The site on this target is a largely helical surface where greasy and charged side chains lie close together. Leu10, Leu13, Leu28, Ala29, Ile32 and Ile35 offer a nonpolar surface, joined by Phe5 from a neighbouring strand. Around them stand Glu14 and Glu36, which are acidic, and Arg17 and Arg33, which are basic. A binder has to cover the greasy part closely while giving each nearby charge a suitable partner. The target is a type II toxin-antitoxin system toxin of the RelE/ParE family, from Leucothrix; in nature such toxins are held in check by a partner antitoxin.

Every verdict on binding below comes from a computed score of a modelled interface, and the structures are modelled too; nothing here has been measured.

Target sequence: MEVRFTTPALTDLEELRSYLSTRSPSGLANVIRDIEATVKEIPGSINKGLRTPRDDVWEKISPKYQYRIPYYVRENIVYVLRVYHPRREPLNYEDIVNLT

The binder is a 76-residue minibinder that meets the target through its first and third helices. Each variant is built on the parent sequence, meaning the best design so far, which at the outset is the starting design.

Starting binder sequence: QSEDEEEAEEFFAFLDELIEEARENREAIGEMMEKAEKRYKKLRKKAKANGNEEVDIELQAYFKLFKWILEAIAAQ

Predicted structure:
């Protein structure tokens, strides 16, 4: 099943890259791995994640960094709507390197 | 800072430049992907040979992000 990032999700990814790439390249790498693993599980998963106010939209939460990933599926394509952390300040570099 | 780390940082800056160019020149995205992938593979091979596992992981994650961004730009 193909995965596509919508324009708002692309904006979220670019903001994440812009903030972390010079501050913590290893932290950015760890966050991207966490997001990728979460997105790869959406196809075929029985557990769709959290319900949202929309019937056709579900939300996964990345396990390590707690990014929220609302998505919908249409015509065998996963559409990622956002990649965001709604209640946190920008990531602290110490927090990113402490993965345990 | 090791040589592999410096080269990875230079590559990440190069990817950032390509992302900015892609917004203005969508027709060149295929060439940008090919160029970036060729350099990516070379850097991974060197990092693996030197036992720089952390650098190899960073290269993989950064290149994945780069592809997501360019594919999204191309789809706009």
């Amino acid at each position: 099943m193909e995965v596509r990032f919508t324009t708002p999700a692309l904006t979220d990814l670019e903001e994440l890259r812009s903030y972390l790439s010079t501050r913590s390249p290893s932290g950015l790498a760890n966050v991207i791995r966490d997001i990728e693993a979460t997105v790869k599980e959406i196809p075929g998963s029985i557990n769709k994640g959290l319900r949202t106010p929309r019937d056709d939209v579900w939300e996964k939460i990345s396990p390590k960094y707690q990014y929220r990933i609302p998505y919908y599926v249409r015509e065998n394509i996963v559409y990622v709507l956002r990649v965001y952390h709604p209640r946190r300040e920008p990531l602290n570099y110490e927090d990113i390197v402490n993965l345990t | 800072q090791s040589e592999d780390e410096e080269e990875a940082e230079e590559f990440f800056a190069f990817l950032d430049e390509l992302i900015e160019e892609a917004r203005e020149n969508r027709e060149a995205i295929g060439e940008m992907m090919e160029k970036a992938e060729k350099r990516y593979k070379k850097l991974r091979k060197k990092a693996k040979a030197n036992g720089n596992e952390e650098v190899d992981i960073e290269l993989q994650a950064y290149f994945k992000l780069f592809k997501w961004i360019l594919e999204a730009i191309a789809a706009q």

### Variant 1: K64N + W68M

Where K64N + W68M is made, this binder's affinity is predicted to slip badly, so the parent sequence stands. Both positions are on helix 3. In the parent, binder Trp68 lies against target Phe5, Leu13, Ile32, Ile35 and Glu36, while binder Lys64 covers Ile32 and Glu36 and forms a salt bridge with Glu36. The variant has no reliably modelled placement, so its new contacts cannot be read. A likely reason is that methionine lacks tryptophan's broad aromatic surface and asparagine lacks lysine's charge; the pair does not show which loss matters more.

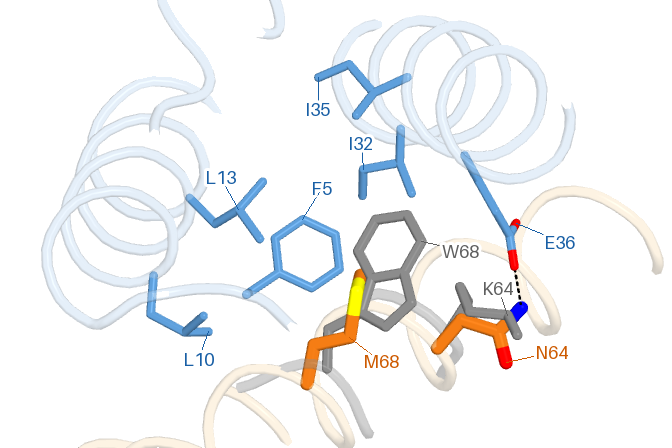
Replacements K64N and W68M, with the old side chains in gray, the new ones in orange, and target residues Phe5, Leu10, Leu13, Ile32, Ile35 and Glu36 in blue. In every panel, a dashed line is a polar contact in that particular model; the text goes by what most predictions agree on, which may be fewer bonds.

### Variant 2: W68H + I69R

The sequence containing W68H + I69R is predicted to bind the target much more loosely, and it is set aside. Trp68 is replaced again, this time together with its helix 3 neighbour Ile69, which in the parent sits against target Leu10 and Glu14. The model gives no dependable pose for the new side chains. Both replacements are more polar than the residues they displace, which probably suits a greasy surface poorly. Arginine might have been expected to welcome Glu14, but any such gain does not rescue the pair.

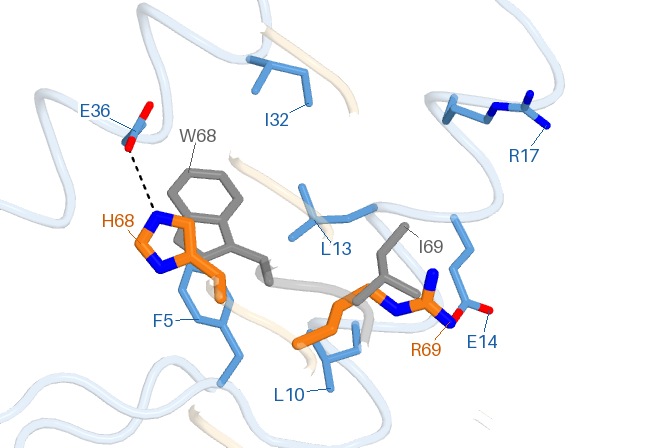
Replacements W68H and I69R beside target residues Phe5, Leu10, Leu13, Glu14, Arg17, Ile32 and Glu36.

### Variant 3: E58N + Q76H

Carrying E58N + Q76H, the binder is probably a weaker binder than the parent sequence, which is kept. Binder Glu58, on helix 3, rests against target Ala29; Asn58 makes only slight contact with Ser26, Ala29 and Arg33. At the binder's end, Gln76 grazes Thr7 and Leu10, whereas His76 gains a hydrogen bond to Thr7. That new bond does not offset the predicted loss. Asparagine is shorter than glutamate and uncharged, which may explain the thinner contact near Arg33.

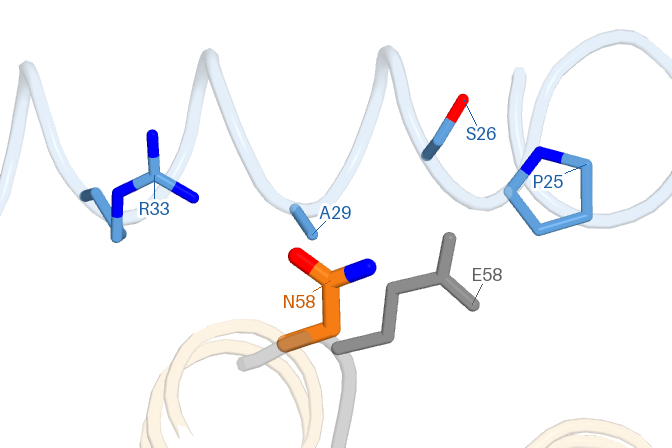
Replacement E58N beside target residues Pro25, Ser26, Ala29 and Arg33.

### Variant 4: E58R + A61E

If the binder is given E58R + A61E, it will likely bind the target far worse, so neither replacement is carried forward. Glu58 and Ala61 lie one helical turn apart on helix 3. In the parent, both touch target Ala29, and Ala61 also reaches Ile32. No trustworthy arrangement emerges for the variant. One plausible cause is bulk and charge: a small alanine facing nonpolar residues becomes a longer, charged glutamate, while E58R puts a positive charge in the neighbourhood of target Arg33.

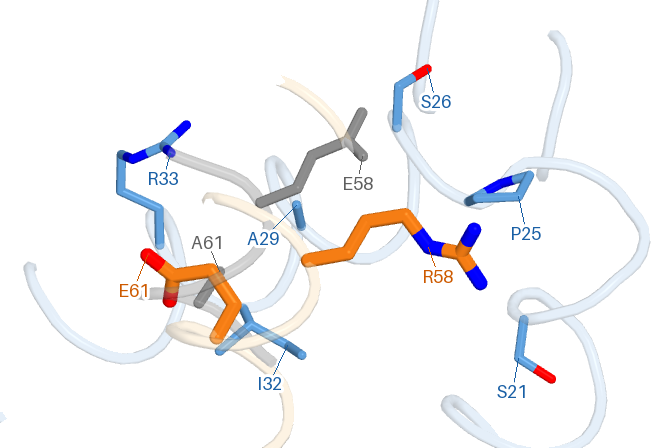
Replacements E58R and A61E beside target residues Ser21, Pro25, Ser26, Ala29, Ile32 and Arg33.

### Variant 5: E54M + K64R + L65Q

Seemingly, the E54M + K64R + L65Q variant's affinity for the target, as modelled, is far lower than that of the parent sequence, which remains in place. All three positions are on helix 3. Glu54 only brushes target Ser26, and Lys64 pairs with Glu36. Leu65 is more deeply engaged, contacting Leu13, Arg17, Leu28 and Ile32. The new contacts are not confidently resolved. Since K64R preserves the positive charge, the polar glutamine among greasy neighbours is the likelier problem, though nothing here isolates it.

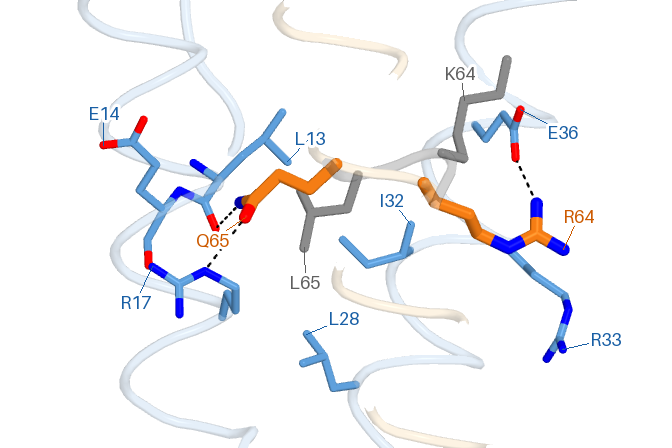
Replacements K64R and L65Q beside target residues Leu13, Glu14, Arg17, Leu28, Ile32, Arg33 and Glu36.

### Variant 6: Y62A + W68I + I69L

Once Y62A + W68I + I69L is introduced, the interaction between this binder and the target is predicted to weaken greatly, and the parent sequence is retained. Binder Tyr62 sits against target Ser21 and Leu28, further along helix 3 from Trp68 and Ile69. All three replacements are nonpolar, yet the model cannot settle on a pose. The probable reason is lost size: alanine and isoleucine are much smaller than the aromatic residues they replace. How the harm divides among the three is unknown.

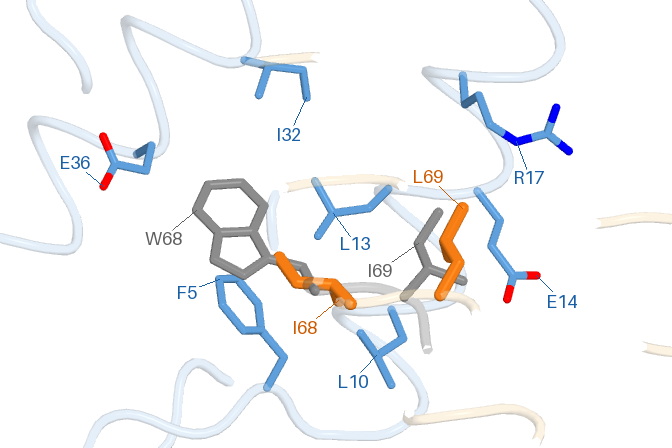
Replacements W68I and I69L beside target residues Phe5, Leu10, Leu13, Glu14, Arg17, Ile32 and Glu36.

### Variant 7: E58S + W68F

Where E58S + W68F is made, this binder's affinity is again predicted to slip a long way, and the variant is dropped. Phenylalanine keeps an aromatic ring at position 68 but is smaller than tryptophan, which in the parent spans Phe5, Leu13, Ile32, Ile35 and Glu36 of the target. Serine at 58 is shorter than glutamate and has no charge. With no firm pose, the old contacts are the only guide. They suggest that reduced coverage contributes, without separating one replacement from the other.

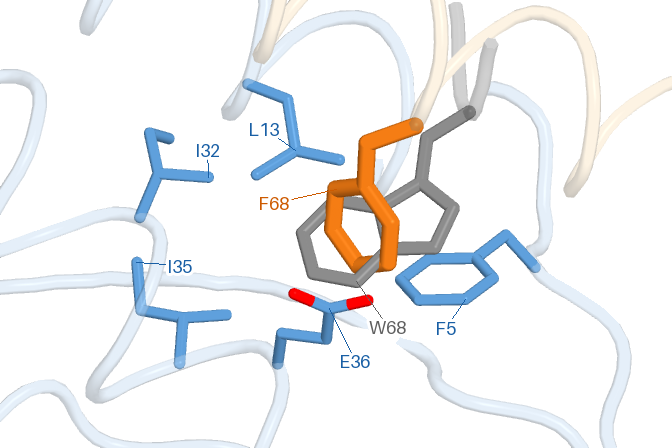
Replacement W68F beside target residues Phe5, Leu13, Ile32, Ile35 and Glu36.

### Variant 8: E58V + L65I

The sequence containing E58V + L65I is predicted to bind the target more loosely, so the parent sequence holds its place. Here the new contacts can be read. Val58 moves from target Ala29 to Pro25, and Ile65 keeps Arg17 and Ile32 but gives up Leu13 and Leu28. Elsewhere, Glu54 gains Pro25, Ile57 gains Ala29 and Ala61 gains Leu28, while Ile19 loses Arg17 and Tyr62 loses Leu28. Isoleucine is as greasy as leucine but differently branched, so shape may matter at position 65.

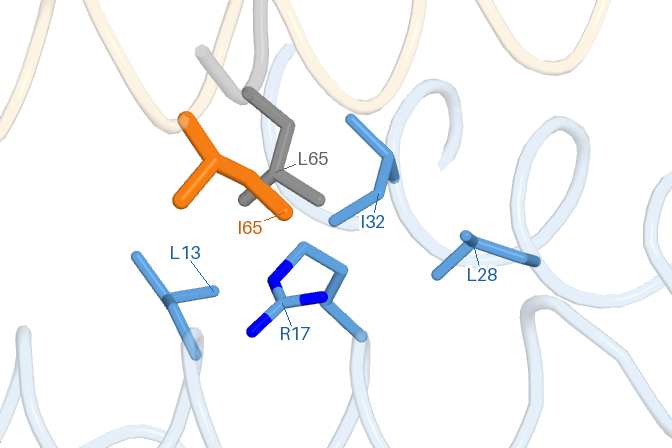
Replacement L65I beside target residues Leu13, Arg17, Leu28 and Ile32.

### Variant 9: E58D + A61I

Carrying E58D + A61I, the binder is probably a much weaker binder than the parent sequence, and the variant is discarded. Aspartate keeps glutamate's charge on a shorter side chain; isoleucine is greasy like alanine but considerably larger. The parent contacts at stake are those with target Ala29 and Ile32, and the model offers no secure replacement for them. Crowding at position 61 is a reasonable inference, although the shortened acid at 58 may share the blame.

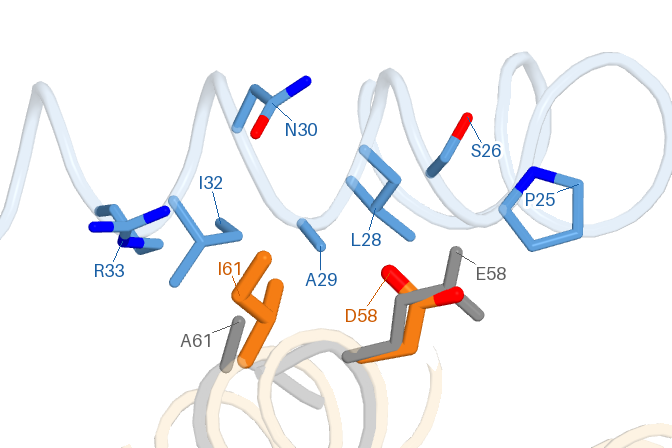
Replacements E58D and A61I, with the variant laid onto the earlier design's pose, beside target residues Pro25, Ser26, Leu28, Ala29, Asn30, Ile32 and Arg33.

### Variant 10: I57K + A75H

If the binder is given I57K + A75H, it will likely bind the target better, and this variant becomes the parent sequence. Both positions are on helix 3. Ile57 leans on target Arg33, whereas Lys57 makes only light contact with Ala29. Ala75 has no steady target contact, but His75 settles against Arg4. The contacts do not clearly explain the gain: one is added, another fades, and lysine brings no opposite charge to Arg33. The credit belongs to the pair.

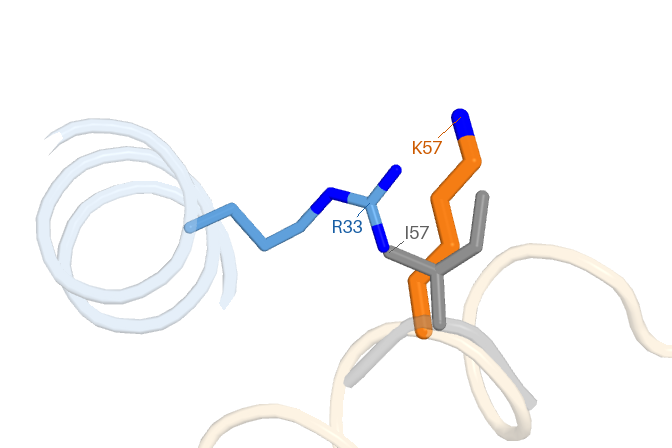
Replacement I57K beside target residue Arg33.

### Variant 11: E6K + A72G

Seemingly, the E6K + A72G variant's affinity for the target, as predicted, is about the same as that of the parent sequence, which is not replaced. Position 6, on helix 1, has no steady target contact with either residue. On helix 3, Ala72 sits against target Leu10, and Gly72 merely grazes it; neighbouring Ile69 also loses its contact with Leu10. Glycine has no side chain beyond hydrogen, which fits the thinner contact. Evidently this edge contact carries little predicted weight here.

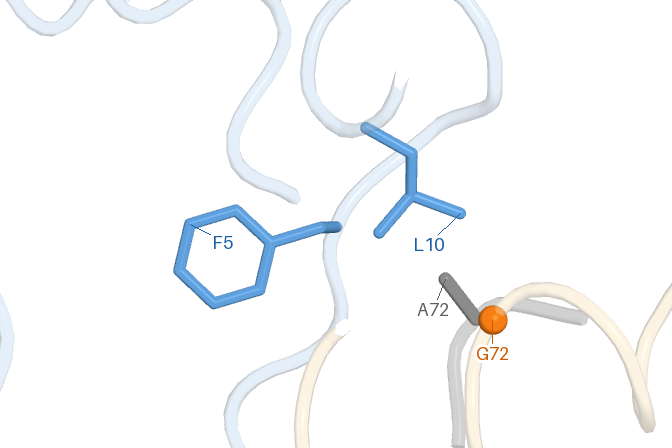
Replacement A72G beside target residues Phe5 and Leu10.

### Variant 12: A61D + Y62K + I73L

Once A61D + Y62K + I73L is introduced, the predicted interaction between this binder and the target weakens severely, and the parent sequence continues unchanged. Ala61 contacts target Ala29 and Ile32, Tyr62 contacts Leu28, and Ile73 only skims Leu10. The variant's own contacts are too uncertain to describe. Placing charged aspartate and lysine where small or aromatic residues met a nonpolar surface is the probable fault, with no way to apportion it.

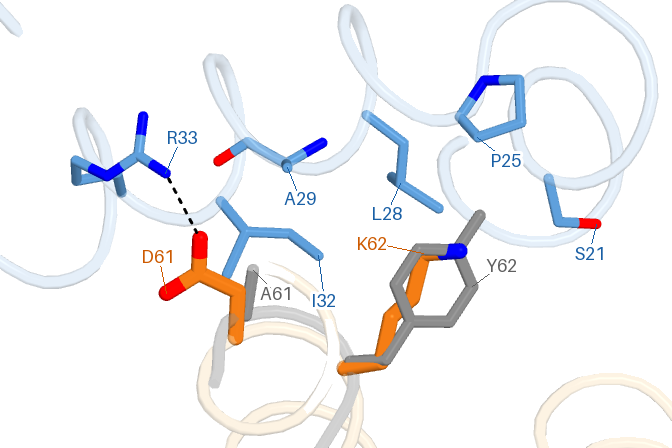
Replacements A61D and Y62K beside target residues Ser21, Pro25, Leu28, Ala29, Ile32 and Arg33.

### Variant 13: D16T + E54K + L65E

Where D16T + E54K + L65E is made, this binder's affinity is predicted to slip drastically, so the variant goes no further. Binder Asp16, on helix 1, forms a salt bridge with target Arg17, which threonine cannot do. Leu65 touches Leu13, Arg17, Leu28 and Ile32, and glutamate would bring a charge among mostly greasy partners. Glu54 has only marginal contact to lose. The pose is unreliable, and the three effects remain entangled.

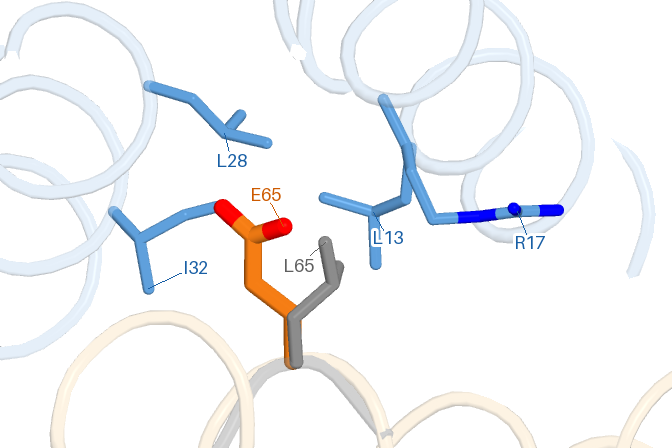
Replacement L65E, with the variant laid onto the earlier design's pose, beside target residues Leu13, Arg17, Leu28 and Ile32.

### Variant 14: R23K + K64I

The sequence containing R23K + K64I is predicted to bind the target more tightly, and it becomes the parent sequence. On helix 1, Lys23 preserves Arg23's salt bridge with target Glu14. On helix 3, Ile64 gives up Lys64's salt bridge with Glu36 but still lies against Ile32 and Glu36. A greasy side chain beside Ile32 may repay the lost charge pair, although the two replacements were not tested apart.

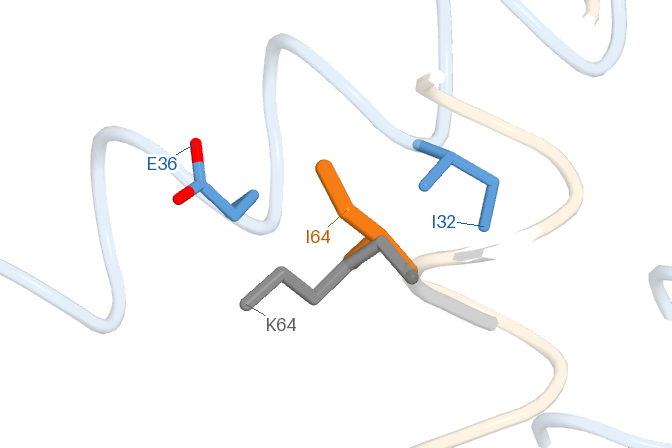
Replacement K64I beside target residues Ile32 and Glu36.

### Variant 15: A13E + D16Q + A61G

Carrying A13E + D16Q + A61G, the binder is probably a stronger binder than the parent sequence, and it takes over that role. Position 13 has no steady target contact before or after. Gln16 exchanges the salt bridge with Arg17 for a hydrogen bond, and Gly61 touches Ala29, Ile32 and Arg33 only lightly. Meanwhile binder Phe12 comes to rest on Ser21, Pro25 and Leu28, as Tyr62 leaves Leu28 and His75 leaves Arg4. The new aromatic contact may help pay for these losses, but no single replacement can claim the gain.

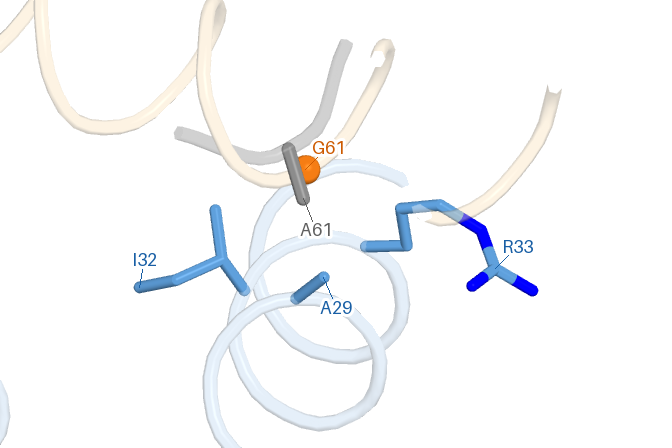
Replacement A61G beside target residues Ala29, Ile32 and Arg33.

### Variant 16: Q1M + F12I

If the binder is given Q1M + F12I, it will likely bind the target about equally well, and the parent sequence is kept. Position 1 has no steady contact in either form. Ile12 loses all of Phe12's contacts with target Ser21, Pro25 and Leu28, and Glu58 leaves Ser26. In exchange, Gln60 hydrogen-bonds to Arg33, while Tyr62 contacts Leu28 and its side chain hydrogen-bonds to the backbone of Pro25. These gains plausibly balance the losses.

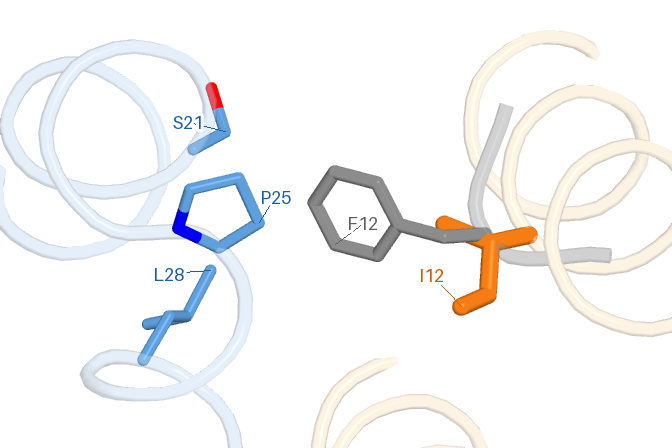
Replacement F12I beside target residues Ser21, Pro25 and Leu28.

### Variant 17: R39E + A72G

Seemingly, the R39E + A72G variant's affinity for the target is, by prediction, about the same as that of the parent sequence, which stays. Position 39, on helix 2, has no steady target contact as arginine or glutamate. Gly72 again only skims Leu10, and Ile69 again loses Leu10. Binder Glu20 also ends up near target Glu14, an unfavourable pairing of like charges. The small predicted effect fits the limited contact that alanine had to lose.

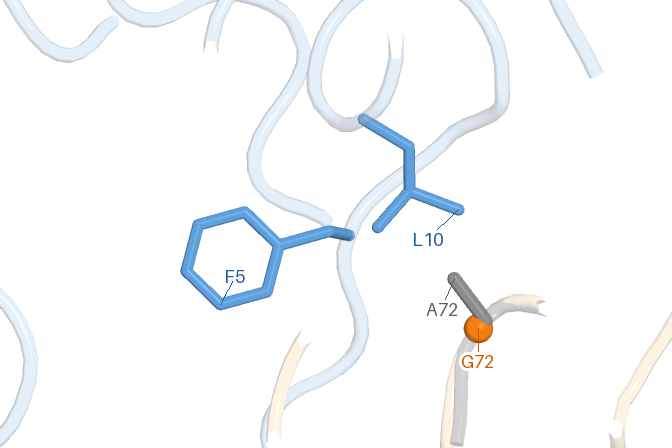
Replacement A72G beside target residues Phe5 and Leu10.

### The best design and what this target wants

The best design is the parent sequence set by A13E + D16Q + A61G, which also carries I57K, A75H, R23K and K64I. It is predicted to bind far better than the starting design.

Best binder sequence: QSEDEEEAEEFFEFLQELIEEAKENREAIGEMMEKAEKRYKKLRKKAKANGNEEVDKELQGYFILFKWILEAIAHQ

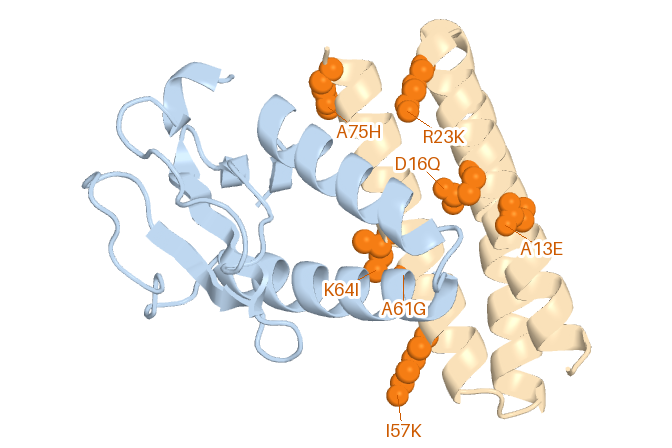
The whole complex, with the target in pale blue, the binder in pale orange, and the side chains that differ from the starting design shown as orange spheres.

The predictions favor a helix 3 that presents a large, greasy face. Trp68 is its broadest contact, covering Phe5, Leu13, Ile32, Ile35 and Glu36 of the target. Methionine, histidine, isoleucine and phenylalanine all accompany large predicted losses there, though never alone. Leu65 deserves similar care: polar or charged replacements appear in strongly weakened variants, and even isoleucine appears in a weaker one. Ile69 and Tyr62 are also best kept, again on evidence from combined changes.

Position 61 appears to want something very small. Glycine occurs in an improved variant, while glutamate, aspartate and isoleucine occur in much weaker ones. Position 64 accepts isoleucine against Ile32 and Glu36, so a charge pair with Glu36 is not essential. At 58, glutamate is the safest choice, since every replacement tried coincides with a predicted loss. Lysine at 57 belongs to an improved pair, for reasons the contacts leave open.

On helix 1, the predictions favor Lys23 facing Glu14 and Gln16 facing Arg17; a salt bridge at 16 is evidently dispensable. Phe12 adds useful contact, yet isoleucine is tolerated there in the one combination tried. Position 72 tolerates either alanine or glycine. Above all, avoid shrinking the aromatic contact at 68, placing charge at 61 or 65, or judging a replacement by one new hydrogen bond while the greasy contacts around it thin out.